The target is a predicted nucleotidyltransferase from Sulfobacillus thermosulfidooxidans.

Target sequence: MLHPVIVQHLDALRALCEQEQISQCVIFGSATRTDFRAGISDVDIIVTFEPDQVVTAFRLSRLAQTISQIVGHSVDLHTWSEIHPKIQSIIKRNGVTIFERRAG

Starting nanobody, numbered sequentially along the chain: QVQLQESGGGLVQAGGSLRLSCAASGITFSKYLMAWYRQTPGKQRERIAIILTNGYTIYVDSVKGRFTISRDDAKNTMYLQMNSLIPEDTAVYYCNLNNPAGRETEEFWGRGTQVTVSS

All structures and outcomes described here are computed, and none has been measured in an experiment.

Round 1 makes the replacements Y56->N in the binder's CDR2 and P100->D in CDR3, for a large predicted loss. In the starting design, Y56 lies against the target's L16 and T66 and hydrogen-bonds to its Q19 and E20, while P100 only grazes the target. Asparagine has neither the ring nor the reach of tyrosine, which may explain the loss, but the variant cannot be placed reliably and either replacement could be responsible. The starting design remains the incumbent.

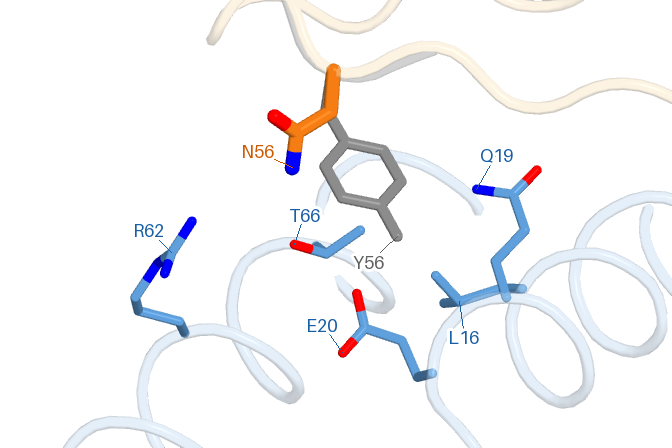
Y56->N is overlaid on the earlier pose near target L16, Q19, E20, R62 and T66, with the old side chain gray, the new one orange and target residues blue. These views use one predicted model apiece and draw its polar contacts as dashes; the discussion ignores those that don't recur across predictions.

Round 2 combines I50->T and L52->S, both in CDR2, and is predicted to weaken binding greatly. I50 rests on the target's A12, and L52 on its T66 and Q69. The variant's position is uncertain, but smaller, hydroxyl-bearing side chains would probably cover these helical surfaces less well.

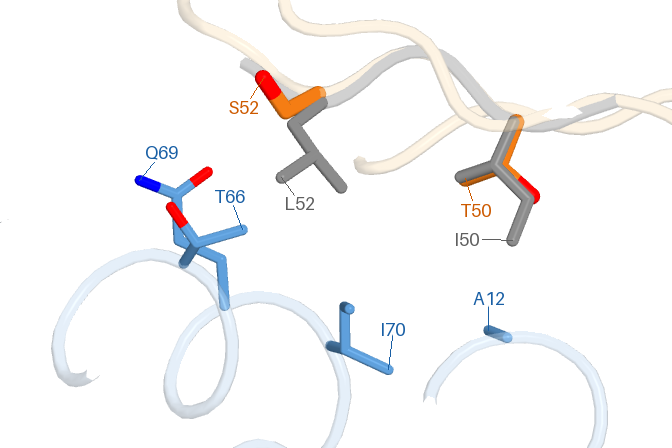
I50->T and L52->S are overlaid on the earlier pose beside target A12, T66, Q69 and I70.

In round 3, I50->V with Y59->G is predicted to be harmful, and no dependable pose emerges. Valine shortens the side chain facing the target's A12. Y59, also in CDR2, bonds to the target's Q19 through its backbone. Glycine could still make that bond, but its flexibility may leave the strand less well held.

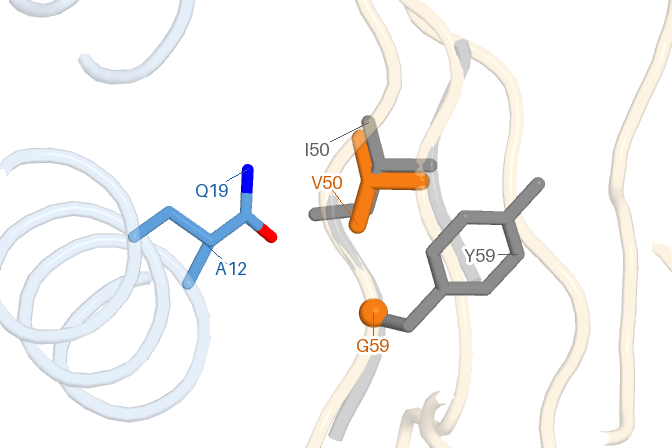
I50->V and Y59->G are shown with target A12 and Q19.

Round 4 pairs L52->Y with N54->G in CDR2 and brings a large predicted loss. A tyrosine ring may be too bulky where leucine meets the target's T66 and Q69, and glycine removes a side chain that brushes Q69. Without a trustworthy model of the complex, both explanations are tentative.

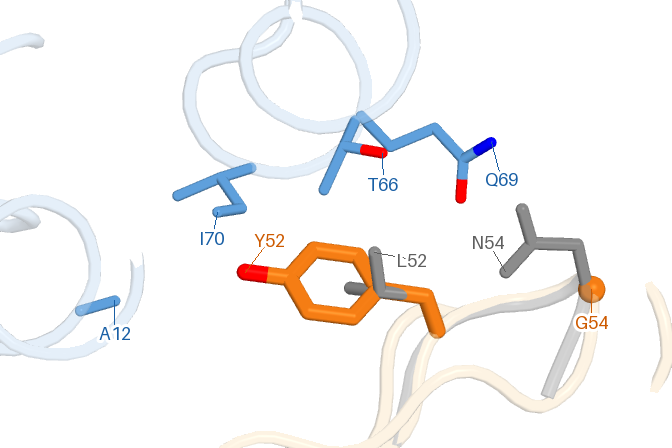
L52->Y and N54->G are overlaid on the earlier pose near target A12, T66, Q69 and I70.

The replacements of round 5, I50->L and I58->R, are predicted to weaken binding sharply. I58, in CDR2, sits on a hydrophobic patch formed by the target's A15, L16 and I70. Arginine would bring a charge to that patch, while leucine changes the shape presented to the target's A12. The charge is a plausible culprit, though the variant has no settled pose.

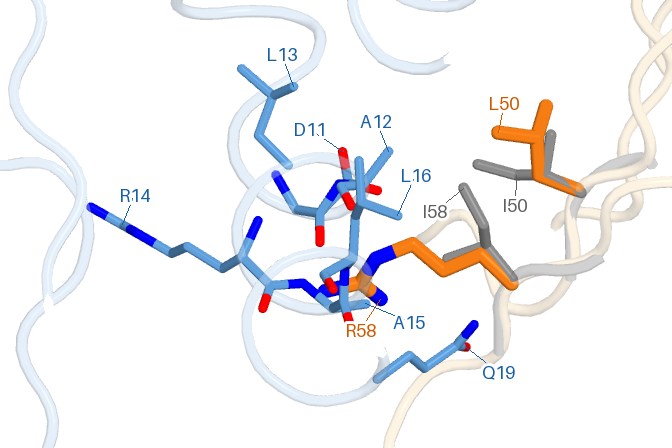
I50->L and I58->R are overlaid on the earlier pose beside target D11 through L16 and Q19.

Round 6 tries I58->T with G102->T in CDR3, and the pair is predicted to be very harmful. Threonine branches as isoleucine does, but it is smaller and would turn a hydroxyl toward the same nonpolar patch. G102 only skims the target's loop residue G39. The new contacts cannot be established, nor the two effects separated.

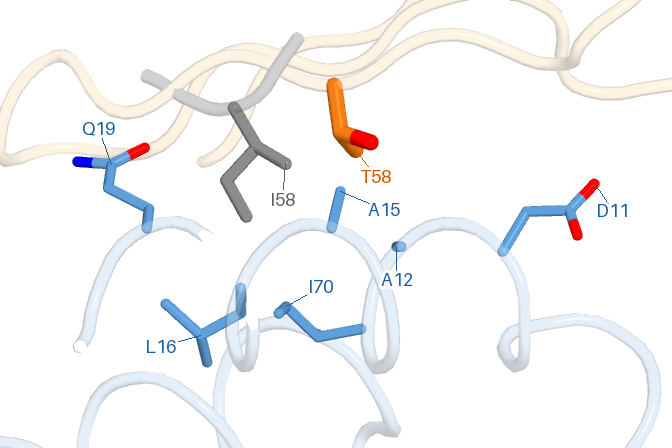
I58->T is shown with target D11, A12, A15, L16, Q19 and I70.

Round 7 makes I58->L alone, and the result is a predicted loss with no reliable pose. Leucine matches isoleucine in size and hydrophobicity but branches one carbon farther from the backbone. The fit against the target's A15, L16 and I70 therefore seems to depend on shape as well as nonpolar character.

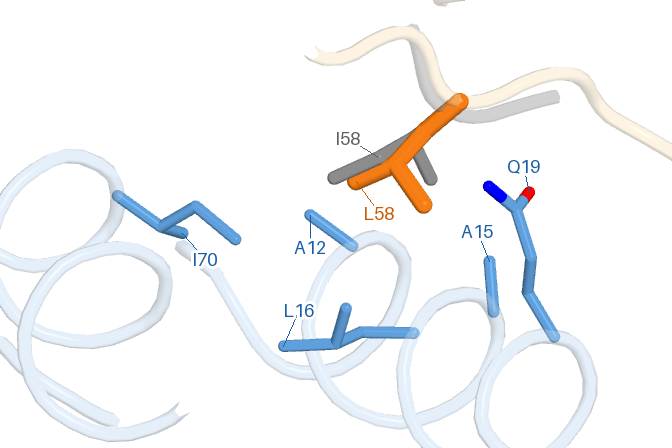
I58->L is shown with target A12, A15, L16, Q19 and I70.

In round 8, L33->E in CDR1 is predicted to weaken binding. L33 makes only glancing contact with the target's Q69 and I70. The variant's placement is unresolved, but a carboxylate beside I70 could be costly if it is shielded from water without a partner.

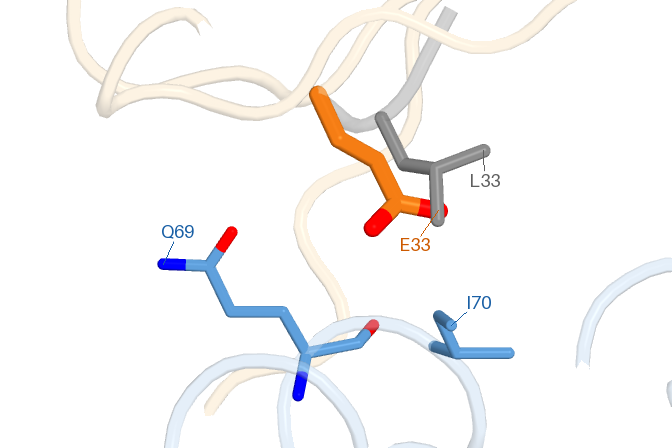
L33->E is shown with target Q69 and I70.

Round 9 joins I58->P to P100->G, for a large predicted loss and an uncertain pose. Proline at 58 would cover less of the target's hydrophobic patch and could distort the binder's strand. Glycine at 100 may loosen CDR3 where it approaches the target's Q69 and G72.

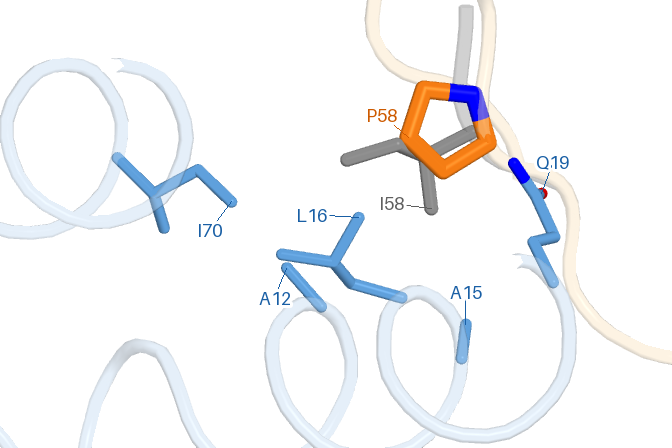
I58->P is overlaid on the earlier pose near target A12, A15, L16, Q19 and I70.

Y56->L and T57->P, the CDR2 replacements of round 10, are predicted to be severely harmful. Leucine cannot reproduce the tyrosine's side-chain hydrogen bonds to the target's Q19 and E20. T57 bonds to Q19 through its backbone, which proline would constrain and deprive of its amide hydrogen. Either change could explain why no credible pose is found.

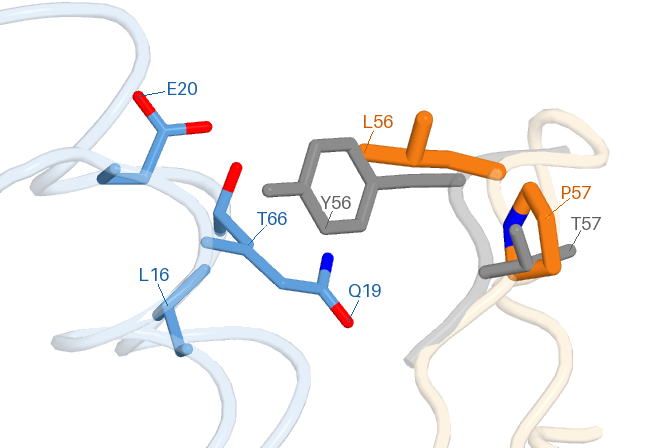
Y56->L and T57->P are overlaid on the earlier pose beside target L16, Q19, E20 and T66.

Round 11 introduces L33->F and L52->I, and is predicted to weaken binding. Both positions face the target's Q69, and both stay hydrophobic. The larger ring or the altered branching may fit poorly, but the pose is too doubtful to say. The starting design is still the incumbent.

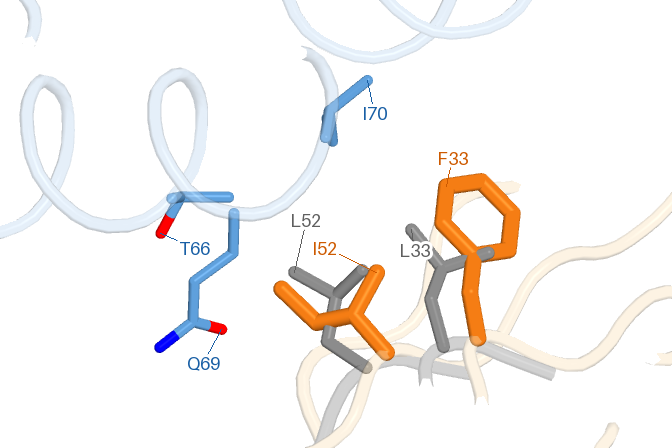
L33->F and L52->I are shown with target T66, Q69 and I70.

Round 12 makes L52->V and yields a large predicted gain. Where leucine touches the target's T66 and Q69, valine touches Q69 and I70. The binder's N54 now hydrogen-bonds to the target's T66, lies against Q69 and forms a backbone hydrogen bond with it, although binder I58 loses touch with target I70. The shorter side chain probably lets the CDR2 loop settle closer to the helix. This variant becomes the incumbent.

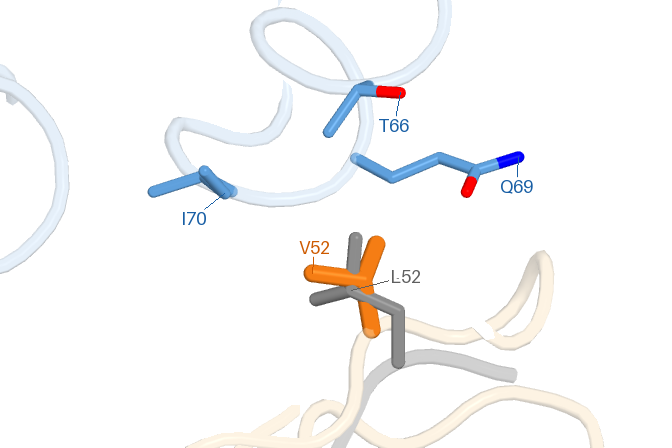
L52->V is shown with target T66, Q69 and I70.

In round 13, I58->V with R103->G in CDR3 gives a large predicted loss. Valine keeps contact with the target's A15 and adds L16, while position 103 remains at the fringe of a target loop. Elsewhere, binder N54 loses its bond to target T66, and binder K64 leaves target Q19. The contacts at the replaced positions do not explain so large a loss.

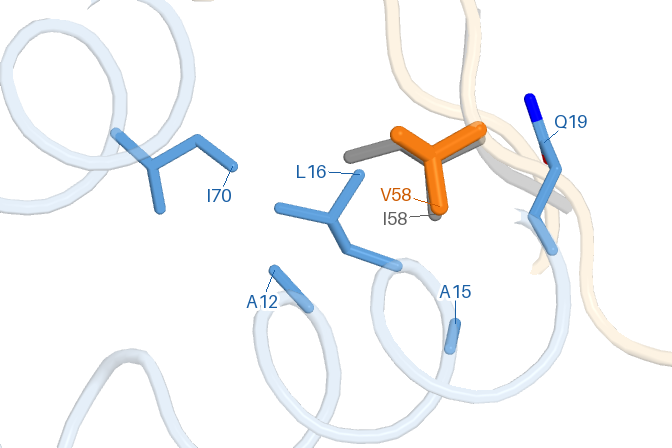
I58->V is shown with target A12, A15, L16, Q19 and I70.

Round 14 brings T53->I in CDR2 and G102->R in CDR3, together predicted to be helpful. Position 53 trades a hydrogen bond to the target's Q69 for packing against it, and binder N54 gains a hydrogen bond to target Q65. R102 has no lasting contact with the target, whereas glycine grazed its A38 and G39. The visible gains lie in CDR2, but an indirect effect of arginine remains possible. Both replacements enter the incumbent.

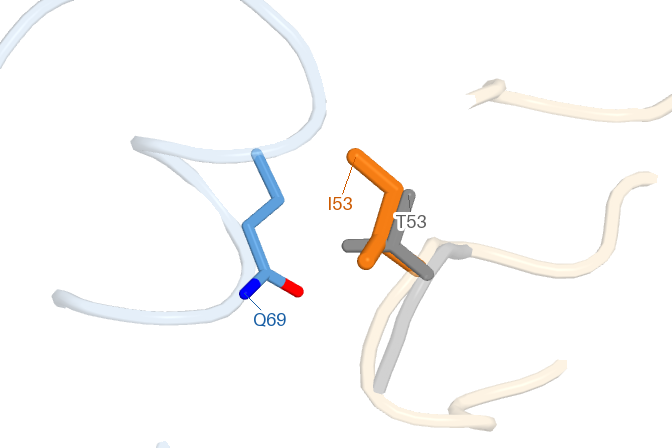
T53->I is shown with target Q69.

Round 15 restores the original residues with V52->L and I53->T, and is predicted to weaken binding greatly. T53 hydrogen-bonds to the target's Q69 again, but L52 lacks valine's contact with target I70, and binder N54 loses its hydrogen bonds to target Q65, T66 and Q69. As in round 12, positioning the whole loop appears to matter more than any one bond.

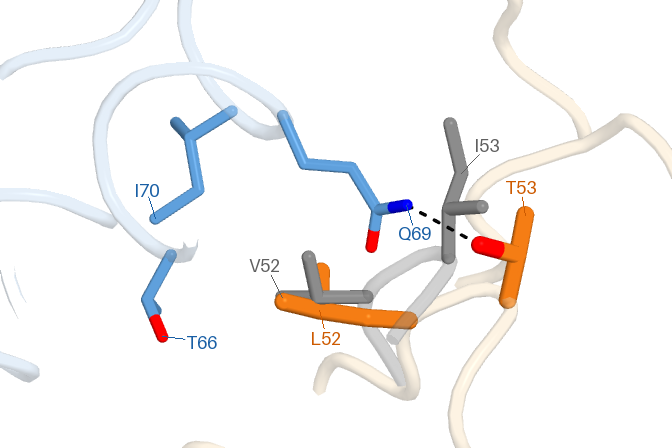
V52->L and I53->T are shown with target T66, Q69 and I70.

Round 16 combines N54->D with A101->G in CDR3, for a predicted gain. D54 gives up the bonds to the target's Q65 and T66 and adds a hydrogen bond to Q69. A101 only brushed the target's G72, but G101 forms backbone-to-backbone hydrogen bonds with its G39 and V71 and a backbone bond with its H73. Losing the methyl group plausibly allows this close approach.

The rest of the interface adjusts. The binder's framework R47 bonds to the backbone of target Q8, binder I58 regains target L16, and binder I53 exchanges packing on target Q69 for a backbone bond, while binder V52 loses target T66 and I70. Both replacements are carried forward, though their separate contributions are unknown.

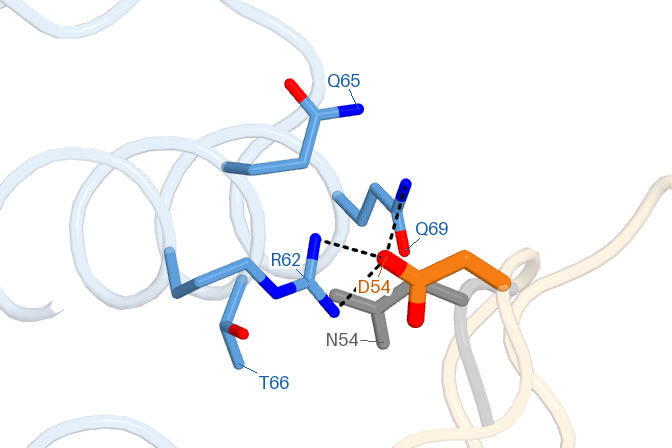
N54->D is shown with target R62, Q65, T66 and Q69.

In round 17, Y59->W with G101->R is predicted to be very harmful. W59 preserves the backbone bond to the target's Q19. R101 rests on the target's G72 but loses the backbone bonds that glycine makes, and binder P100 comes away from target H9, I70 and V71. This suggests that arginine displaces CDR3, although tryptophan may add a cost.

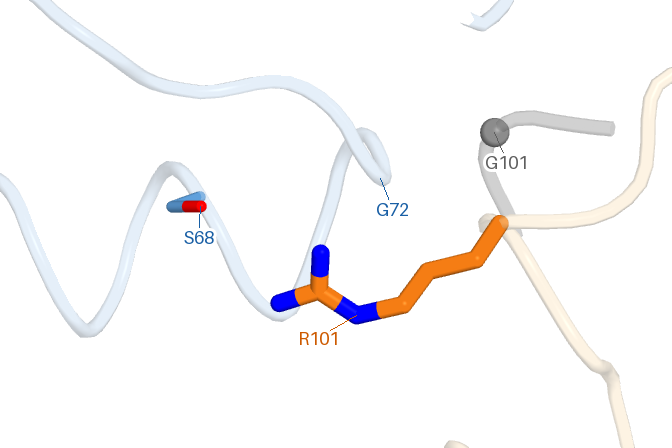
G101->R is shown near target S68 and G72, with the old binder overlaid on the new pose.

Round 18 makes D54->N and G101->N, and is predicted to weaken binding. N54 recovers its bonds to the target's Q65 and T66, and the CDR2 packing largely returns to its state before round 16. N101, however, only grazes the target's G72, and glycine's backbone bonds are gone. Alanine, arginine and asparagine all lack those bonds, which suggests there is little room for a side chain here.

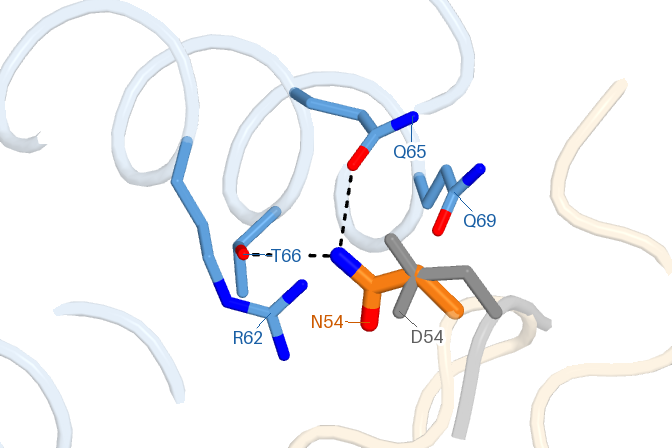
D54->N is shown with target R62, Q65, T66 and Q69.

Round 19 makes L33->I alone, for a predicted loss. In the incumbent, L33 lies against the target's I70, and isoleucine touches Q69 as well. Yet binder P100 loses target V71, and binder G101 loses its bonds to target V71 and H73. Branching nearer the backbone may nudge CDR3 out of place, at a cost that exceeds the local gain.

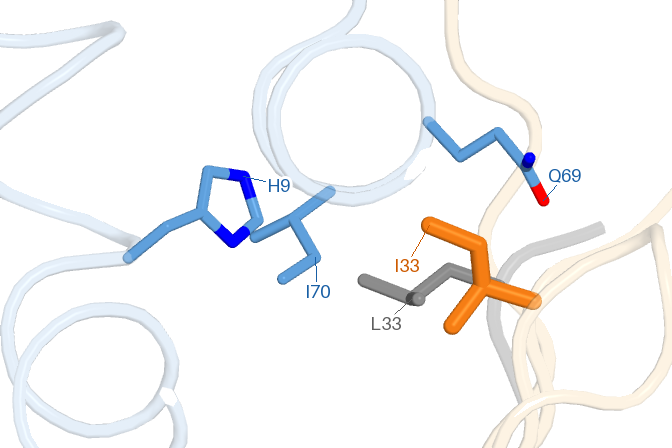
L33->I is shown with target H9, Q69 and I70.

The best design is the incumbent from round 16. It carries L52->V, T53->I, N54->D, A101->G and G102->R, has a confidently modelled interface, and represents a large predicted gain over the start.

Final sequence: QVQLQESGGGLVQAGGSLRLSCAASGITFSKYLMAWYRQTPGKQRERIAIIVIDGYTIYVDSVKGRFTISRDDAKNTMYLQMNSLIPEDTAVYYCNLNNPGRRETEEFWGRGTQVTVSS

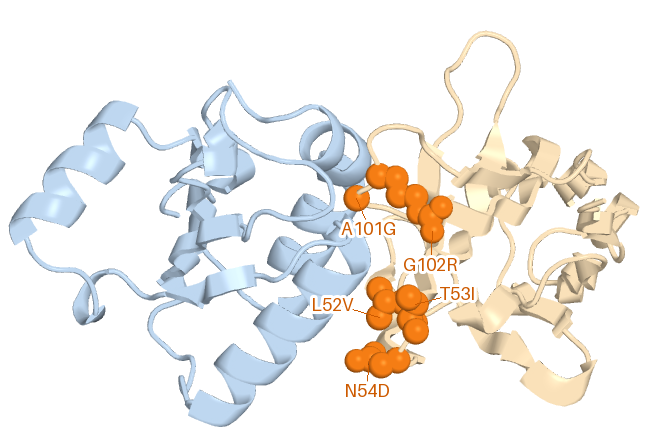
The final complex is shown with the target pale blue, the binder pale orange and the side chains that differ from the start as orange spheres.

Against this target, the predictions favor closely fitting hydrophobic side chains on the helices, with hydrogen bonds around them. Binder I50 covers target A12, binder I58 covers target A15, L16 and I70, and binder L33 also meets I70. Binder Y56 supplies a ring for target L16 and T66 and a hydroxyl for Q19 and E20, while the backbone at binder positions 57 and 59 also holds Q19. In the framework, R47 forms a salt bridge with target D11 and bonds to target Q8 and H9. Binder D61 sits near the like-charged target E18, but no round tests it.

Around the target's Q69, the predictions favor compact valine at binder position 52, the clearest single improvement, followed by isoleucine at 53 and aspartate at 54, each supported only as part of a pair. In CDR3, they favor P100 against target H9 and I70 through G72, with glycine at 101 so that the backbone can reach the target's loops. They disfavor a side chain at 101, charge at 33, and polar residues or proline at 58, and even exchanging leucine and isoleucine at 33 or 58 is predicted to weaken binding.